Engineer: The target is a hemerythrin domain-containing protein from Sedimenticola, or possibly one domain of it: MFNFFKRKAKSQPQPCAEITAPNTTIAYDSQLVAALKDDHQSLLMHYMKIEKKAKEQRFREVCSELAQFKYLFHQHIMTENVKLYVYLNRTISRDSDQCETVKAMRRDMRHIGKAVNQFIDRYNVWPWSTALEIDFITDLQEIGKALVERIKTEEEHLYPLYNPPVLEENL

The starting design is a 66-residue minibinder: VTPEEIDLLFTFHLAYGDAHLEVRSPPEPTGEDLKSPEILQFYFDTLAKRFGEDAARDAMREALDQ

Predicted starting complex, target first:
């Protein structure tokens, strides 16, 4: 079933990275939070372009911008899942309030991701019906509100939890 | 299969579709998808291309070993 997840016949021990989190192979990346914040600025910039074009009734251009926004949003989520959440899950104490915060943020991300995808899929048709033209700005602003609130929470409460590991020799 | 596993794989599934520019959008993942080596291989390949094999393996194990 998951054969491609298992390494074949690698009998020799491999040295571990010296700067990884305790009991992991995952290194701290000092540029990660800055890159994620840059993603947020790009997402907000594209959102504002879409909103402006929609208010100008330039709906063909909106469709093109939605595809780019979807791509950037998914790439951002993938980076968080692979580099941020895997690291946090291995470095934060399982009994801490921080652990509960990370779990809640991850669950909320899944719901926001579904909402964004459903929104884009609804409007990923051309030409739009009159009903779609009428509904778009309201739907867009609901998505925008959720995204802005999520971004604020990530930068204020989630990203500060991403820190270098504590070395045992410093105890 | 936990709701967290399904939702996490849903996120990877969407990133897979965007990264590979598939003509046919894959359906939303279900518990049946977790039994499909072909679907899981696609998730792994997508992550490995972007983050390397070790990071991709760690992420897939995190999603599946909960």
């Amino acid at each position: 079933m998951f054969n491609f997840f298992k390494r074949k016949a690698k009998s020799q021990p491999q040295p571990c990275a010296e700067i990884t989190a305790p009991n992991t192979t995952i290194a701290y990346d000092s540029q990660l939070v800055a890159a994620l914040k840059d993603d947020h600025q790009s997402l907000l910039m594209h959102y504002m372009k879409i909103e402006k074009k929609a208010k100008e009734q330039r709906f063909r251009e909106v469709c093109s911008e939605l595809a780019q926004f979807k791509y950037l949003f998914h790439q951002h989520i993938m980076t968080e899942n692979v580099k941020l959440y895997v690291y946090l899950n291995r470095t934060i104490s399982r009994d801490s309030d921080q652990c509960e915060t990370v779990k809640a943020m991850r669950r909320d991300m899944r719901h926001i991701g579904k909402a964004v995808n459903q929104f884009i899929d609804r409007y990923n048709v051309w030409p739009w019906s009159t009903a779609l033209e009428i509904d778009f700005i309201t739907d867009l602003q609901e998505i925008g509100k959720a995204l802005v609130e999520r971004i604020k929470t990530e930068e204020e409460h989630l990203y500060p939890l991403y820190n270098p590991p504590v070395l045992e020799e410093n105890l | 299969v936990t709701p967290e596993e399904i939702d996490l794989l849903f996120t990877f599934h969407l990133a897979y579709g965007d990264a590979h520019l598939e003509v046919r959008s894959p359906p939303e993942p279900t518990g049946e998808d977790l039994k499909s080596p072909e679907i899981l291989q696609f998730y792994f390949d997508t992550l490995a291309k972007r983050f390397g094999e070790d990071a991709a393996r760690d992420a897939m194990r995190e999603a599946l070993d909960q």

Where does it sit?

Analyst: It lies across the target's helices, covering a hydrophobic patch around I77, M78 and V82, beside the basic R106, R110 and K114. It also meets the target's N-terminal loop at F2, F4 and F5. These structures and all effects on binding are a model's predictions, presumably sensible but not measured.

Engineer: The first trial is P to E at position 3, in the binder's first helix, where proline only grazes target R110. What happens?

Analyst: The mutation is predicted to be neutral, so the start remains the reference, our best design so far. E3 forms salt bridges with target R107 and R110, but exposed ion pairs may gain little over their interactions with water.

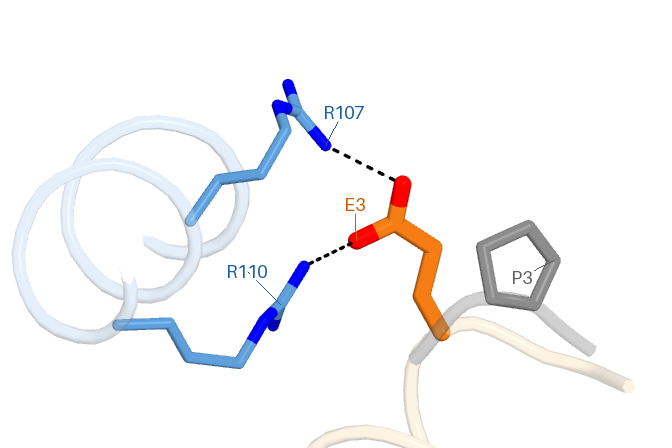
P to E at position 3 near target R107 and R110, with the old side chain overlaid in gray, the new one orange and target residues blue. Here and below, any dashes link polar atoms that lie close in one sampled model; the text goes by what most predictions agree on, which may be fewer bonds.

Engineer: Next come D to I at position 18, A to F at position 19 and L to W at position 47. D18 hydrogen-bonds to target H74, A19 brushes target Q75, and L47 rests on target M78 and V82.

Analyst: Predicted binding is greatly reduced, and the binder cannot be placed reliably. Losing a polar contact while adding bulk may disrupt the fit, though no single mutation can be blamed.

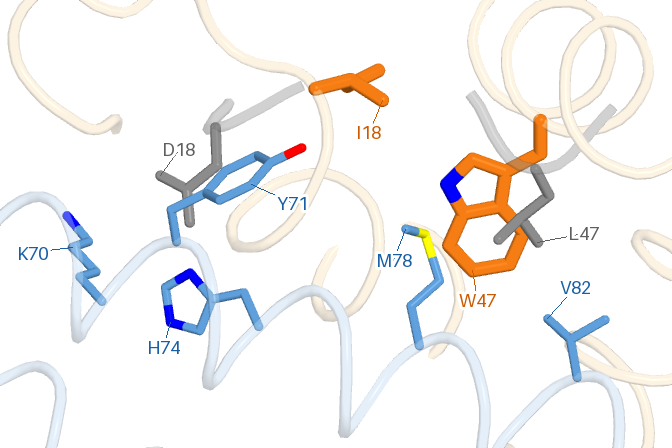
D to I at position 18 and L to W at position 47, overlaid on the reference pose near target Y71, H74, M78 and V82.

Engineer: What about P to E at position 3 with G to R at position 17 and D to H at position 18? P3 grazes target R110, G17 has no consistent partner, and D18 bonds to target H74.

Analyst: This is expected to be a much stronger binder, and it becomes the reference. E3 again pairs with target R107 and R110. R17 lies against target H74 and N117 and bridges to D121, despite the nearby positive K70. H18 fits against target Y71, Q75 and M78. Binder L21 gains contact with target K70, while binder A15 leaves target M78. Since E3 alone is neutral, the gain probably involves position 17, 18 or both.

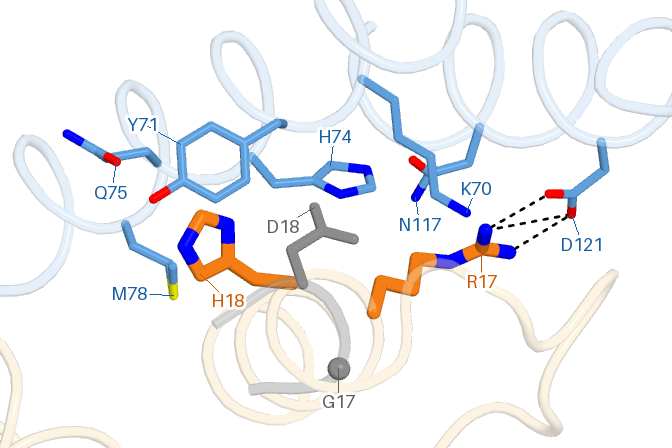
G to R at position 17 and D to H at position 18, with target Y71, H74, Q75, M78, N117 and D121.

Engineer: Now take V to A at position 23, L to M at position 47 and F to P at position 51. V23 and L47 skim target K70 and V82, respectively, while F51 covers target M78, T79, V82 and K83.

Analyst: The calculation strongly disfavors this set and finds no dependable binding arrangement. One plausible cause is proline, which removes the aromatic ring and may distort the binder's third helix.

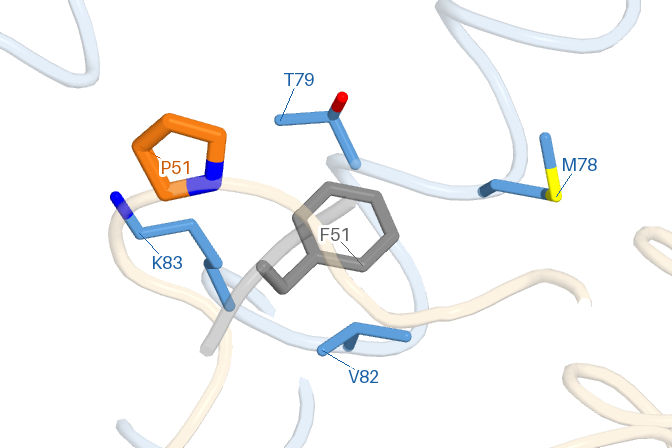
F to P at position 51, overlaid on the reference pose with target M78, T79, V82 and K83.

Engineer: How about F to Q at position 10 and P to R at position 37? F10 lies against target R110 and G113, and P37 just reaches target M1.

Analyst: The pair is predicted to be highly deleterious, leaving the binder's placement uncertain. Glutamine may cover the surface over target G113 less well than a flat ring, although the mutation at 37 could also matter.

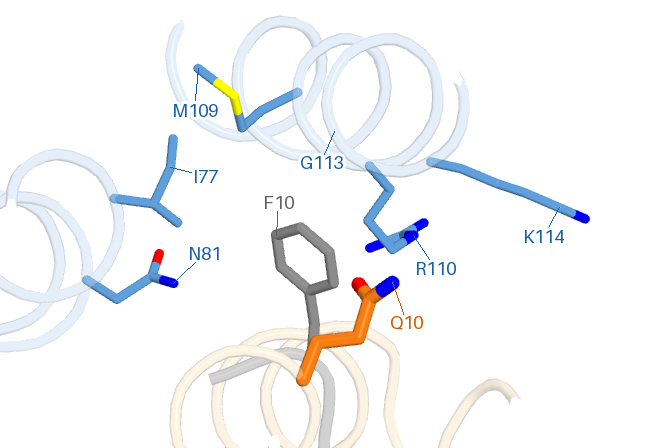
F to Q at position 10, with target I77, N81, M109, R110, G113 and K114.

Engineer: The next trial pairs L to P at position 21 with R to E at position 57. L21, in a loop, leans on target K70, while R57 has no settled contact.

Analyst: Predicted binding is improved, and both mutations enter the reference. P21 only brushes target K70, E57 lightly touches target F5 and R7, and binder R24 gains a hydrogen bond to the backbone of target N124. Proline may steady the loop, or glutamate may better suit the target's basic N-terminal segment.

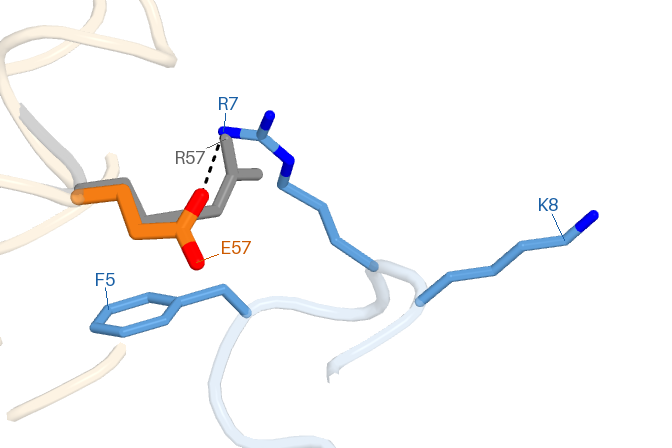
R to E at position 57, with target F5, R7 and K8.

Engineer: And D to S at position 7 with E to R at position 62? D7 forms salt bridges with target R106 and R110. E62 pairs with target R106, hydrogen-bonds to N89 and touches V86.

Analyst: That variant is expected to be a weaker binder. S7 hydrogen-bonds to the same arginines, and binder E4 picks up target R106, but R62 sits near the positive target R90. Removing acids from beside this basic surface probably costs more than the new contacts return.

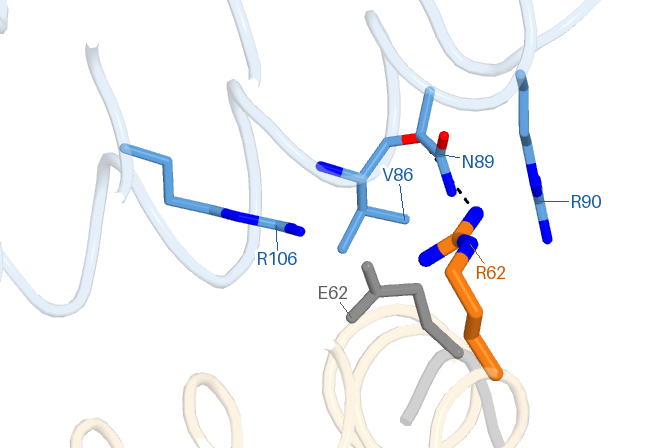
E to R at position 62, with target V86, N89, R90 and R106.

Engineer: Consider Q to M at position 41, L to F at position 47 and R to D at position 61. Their contacts are faint: Q41 with target F4 and F5, L47 with target V82, and R61 with target F5 and R90.

Analyst: Predicted binding is sharply reduced. The binder docks differently, with M41 on target M78, T79 and V82, D61 paired with target R106 and R110, and F47 without a steady partner. These attractive-looking contacts apparently belong to a poorer overall arrangement.

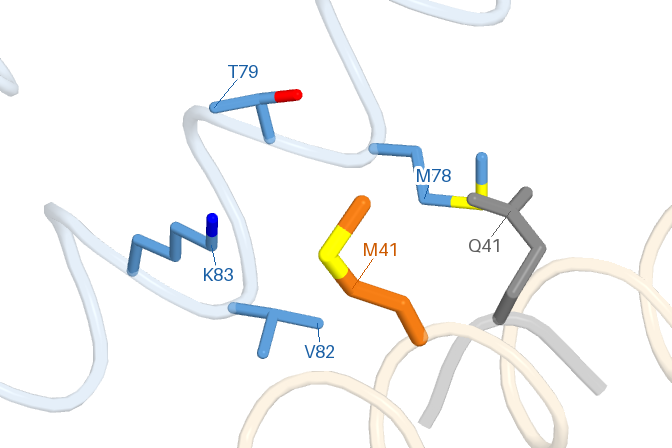
Q to M at position 41, with the old binder overlaid on the new pose beside target M78, T79, V82 and K83.

Engineer: What of T to N at position 11, S to N at position 25 and Q to L at position 41? T11 and S25 hydrogen-bond to target N81 and D121, respectively, and Q41 skims target F4 and F5.

Analyst: Together they are strongly disfavored by the calculation. N11 keeps its bond, N25 touches target D121 without one, and L41 has no lasting contact. Binder A59 also loses target V82. The asparagines may fit less well than the small hydroxyl side chains.

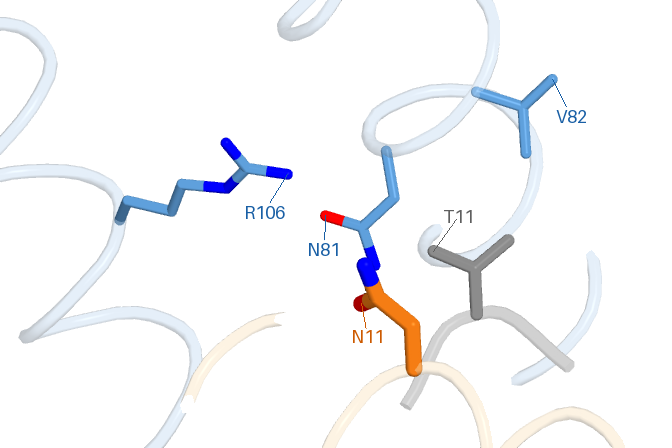
T to N at position 11, with target N81, V82 and R106.

Engineer: Next are D to Y at position 7, L to N at position 14 and L to K at position 40. D7 pairs with target R106 and R110, L14 nestles among target H74, I77 and M78, and L40 meets target F4.

Analyst: A far weaker binder is expected, with no trustworthy placement. Removing an acid and making both leucine positions polar probably sacrifices charge pairing and hydrophobic burial together.

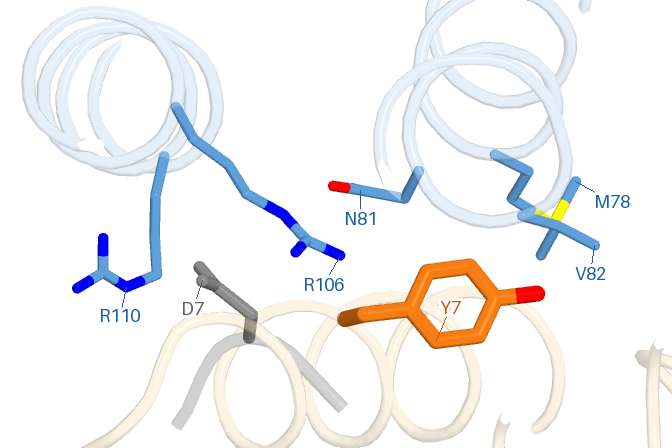
D to Y at position 7, overlaid on the reference pose with target N81, R106 and R110.

Engineer: Then comes F to Y at position 44, with L to F at position 47 and E to I at position 53. F44 rests on target F5, L47 grazes target V82, and E53 has no regular target partner.

Analyst: The combination is predicted to be deleterious. Y44 meets target F2 instead, while neither F47 nor I53 engages the target consistently. The contacts offer no clear explanation.

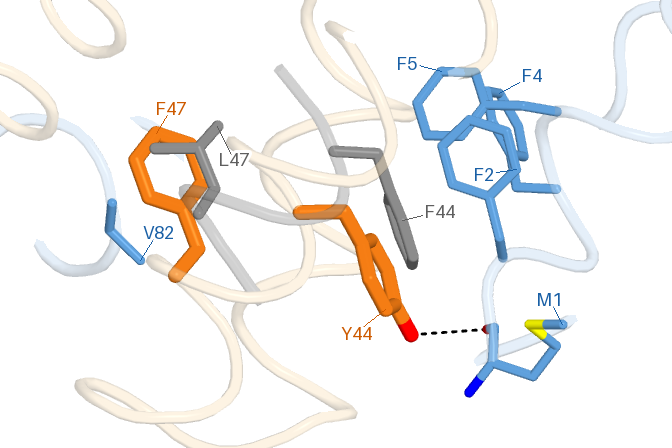
F to Y at position 44 and L to F at position 47, with target F2, F4, F5 and V82.

Engineer: What does R to D at position 17 do alone? R17 lies along target H74 and N117 and pairs with D121.

Analyst: Predicted binding is reduced. D17 keeps contact with target H74 and forms a salt bridge with K70, but no longer meets N117 or D121. Arginine's reach across the site seems more valuable than this alternative charge pair.

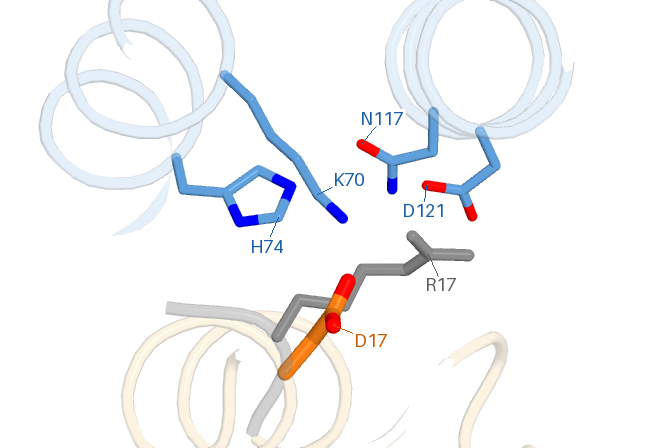
R to D at position 17, with target K70, H74, N117 and D121.

Engineer: Suppose we have I to W at position 6 and F to N at position 51. I6 touches target R110, and F51 covers target M78, T79 and V82.

Analyst: The calculation heavily disfavors the pair. W6 still meets target R110, but N51 retains only target V82, and binder E28 loses its bridge to target K114. Binder F10 and R50 gain contacts, yet uncovering the hydrophobic patch may outweigh them. The tryptophan could also contribute.

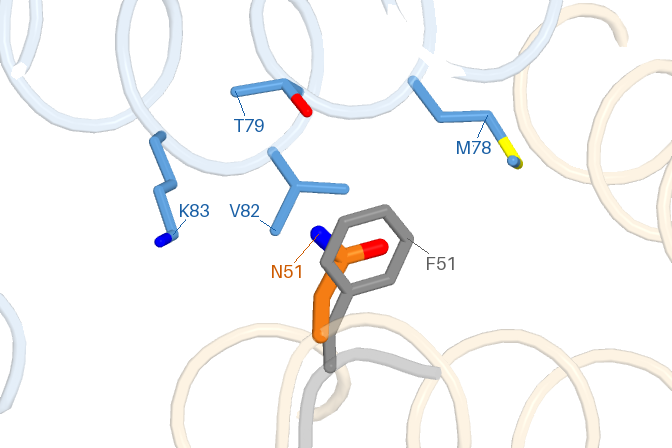
F to N at position 51, with target M78, T79, V82 and K83.

Engineer: And I to E at position 6 alone, replacing that same isoleucine against target R110?

Analyst: It is predicted to be beneficial and joins the reference. E6 still rests against target R110, and the backbone of binder P21 gains a hydrogen bond to target K70. An acid probably complements this basic region, although E6 forms no modelled salt bridge.

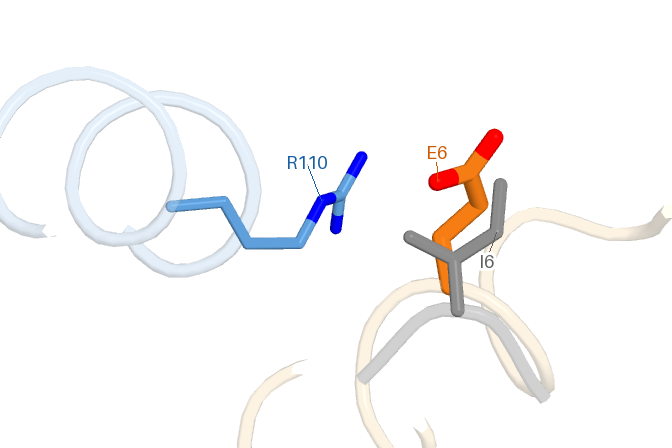
I to E at position 6, with target R110.

Engineer: Now take H to N at position 13, R to H at position 50 and D to T at position 54. H13 brushes target N117, R50 hydrogen-bonds to target Q75, and D54 has no stable target contact.

Analyst: Predicted binding is essentially unchanged, so the reference stands. H50 loses target Q75, and some polar contacts elsewhere disappear. Meanwhile binder F10 gains target I77 and M109, and binder D58 pairs with target R90. Gains and losses may cancel.

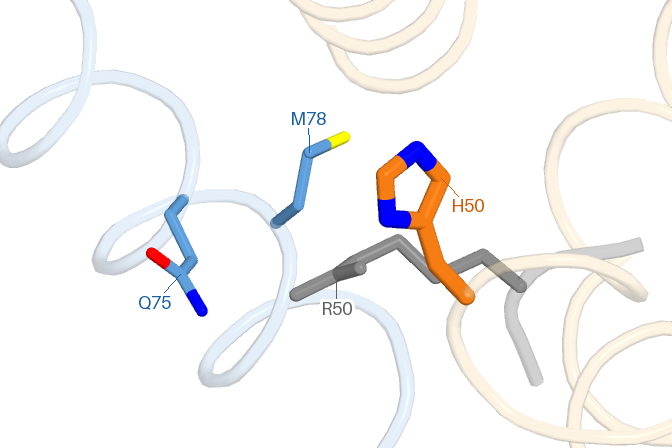
R to H at position 50, with target Q75 and M78.

Engineer: What about T to L at position 11, D to E at position 58 and A to Y at position 59? T11 bonds to target N81, D58 touches target I26, and A59 sits against target V82.

Analyst: This is expected to be a much weaker binder. L11 touches target M78 and N81 but loses the hydrogen bond. E58 adds bonds to target T25 and R90, while Y59 meets target N81 and V86 instead of V82. Larger residues at 11 and 59 may crowd a close-fitting area.

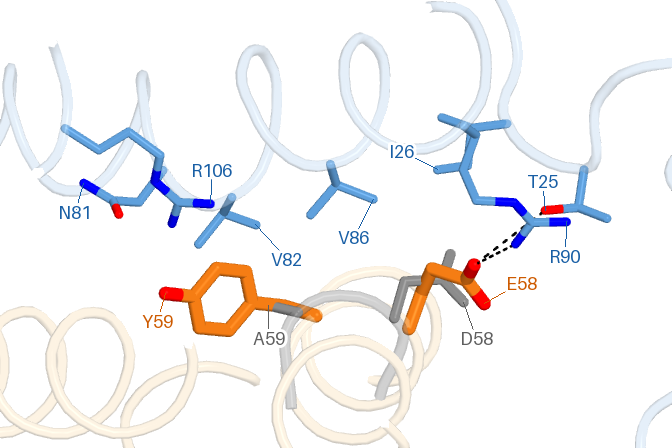
D to E at position 58 and A to Y at position 59, with target T25, I26, N81, V82, V86 and R90.

Engineer: Another trial combines R to T at position 17, P to I at position 37 and F to Y at position 44. R17 spans target H74, N117 and D121, P37 skims target F2, and F44 lies on target F4 and F5.

Analyst: These mutations are predicted to be strongly deleterious. T17 keeps only target H74, I37 has no steady partner, and Y44 merely grazes target R7. Binder P21, R24 and E28 also lose polar contacts. Shorter reach and lost aromatic packing may both matter.

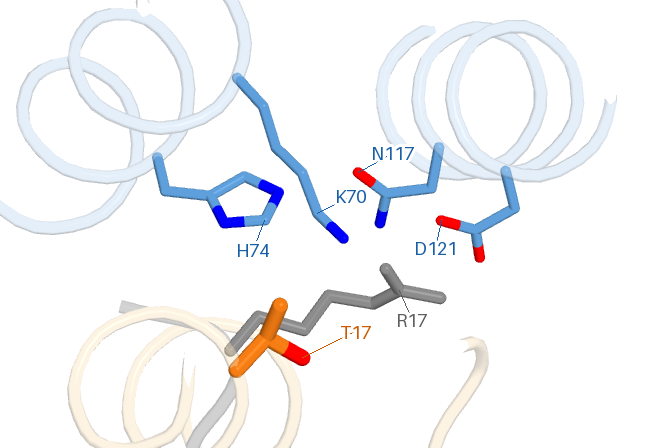
R to T at position 17, with target K70, H74, N117 and D121.

Engineer: Which design comes out best overall?

Analyst: The reference carrying E3, E6, R17, H18, P21 and E57 has a confidently modelled interface and is expected to be a far stronger binder than the start: VTEEEEDLLFTFHLAYRHAHPEVRSPPEPTGEDLKSPEILQFYFDTLAKRFGEDAAEDAMREALDQ

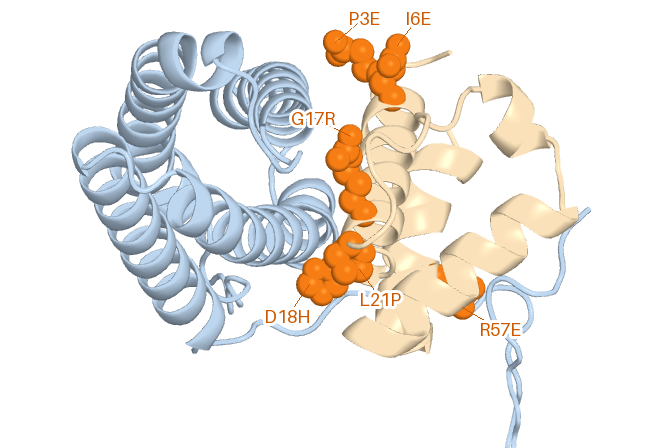
The final complex, with the target pale blue, the binder pale orange and side chains that differ from the start as orange spheres.

Engineer: So what does this target want from a binder?

Analyst: The predictions favor a hydrophobic center, with binder F10 over target G113, binder L14 and F51 on the patch around target M78, and binder F44 against target F4 and F5. Acids at binder positions 3, 6, 7 and 62 face target R106, R107 and R110, though only E6 shows a predicted gain alone. Position 17 favors a long, positive side chain reaching target D121, beside binder H18 on target Y71, Q75 and M78. Small residues appear to suit binder positions 11, 25 and 59, with hydroxyls at 11 and 25, while binder P21 and E57 are favored as a pair.

The calculation argues against shortening binder R17. With less certainty, because those mutations come in groups, it also disfavors polar replacements in the hydrophobic center, proline at 51, positive charge at 62, tyrosine at 44 and bulky aromatics at 47 or 59.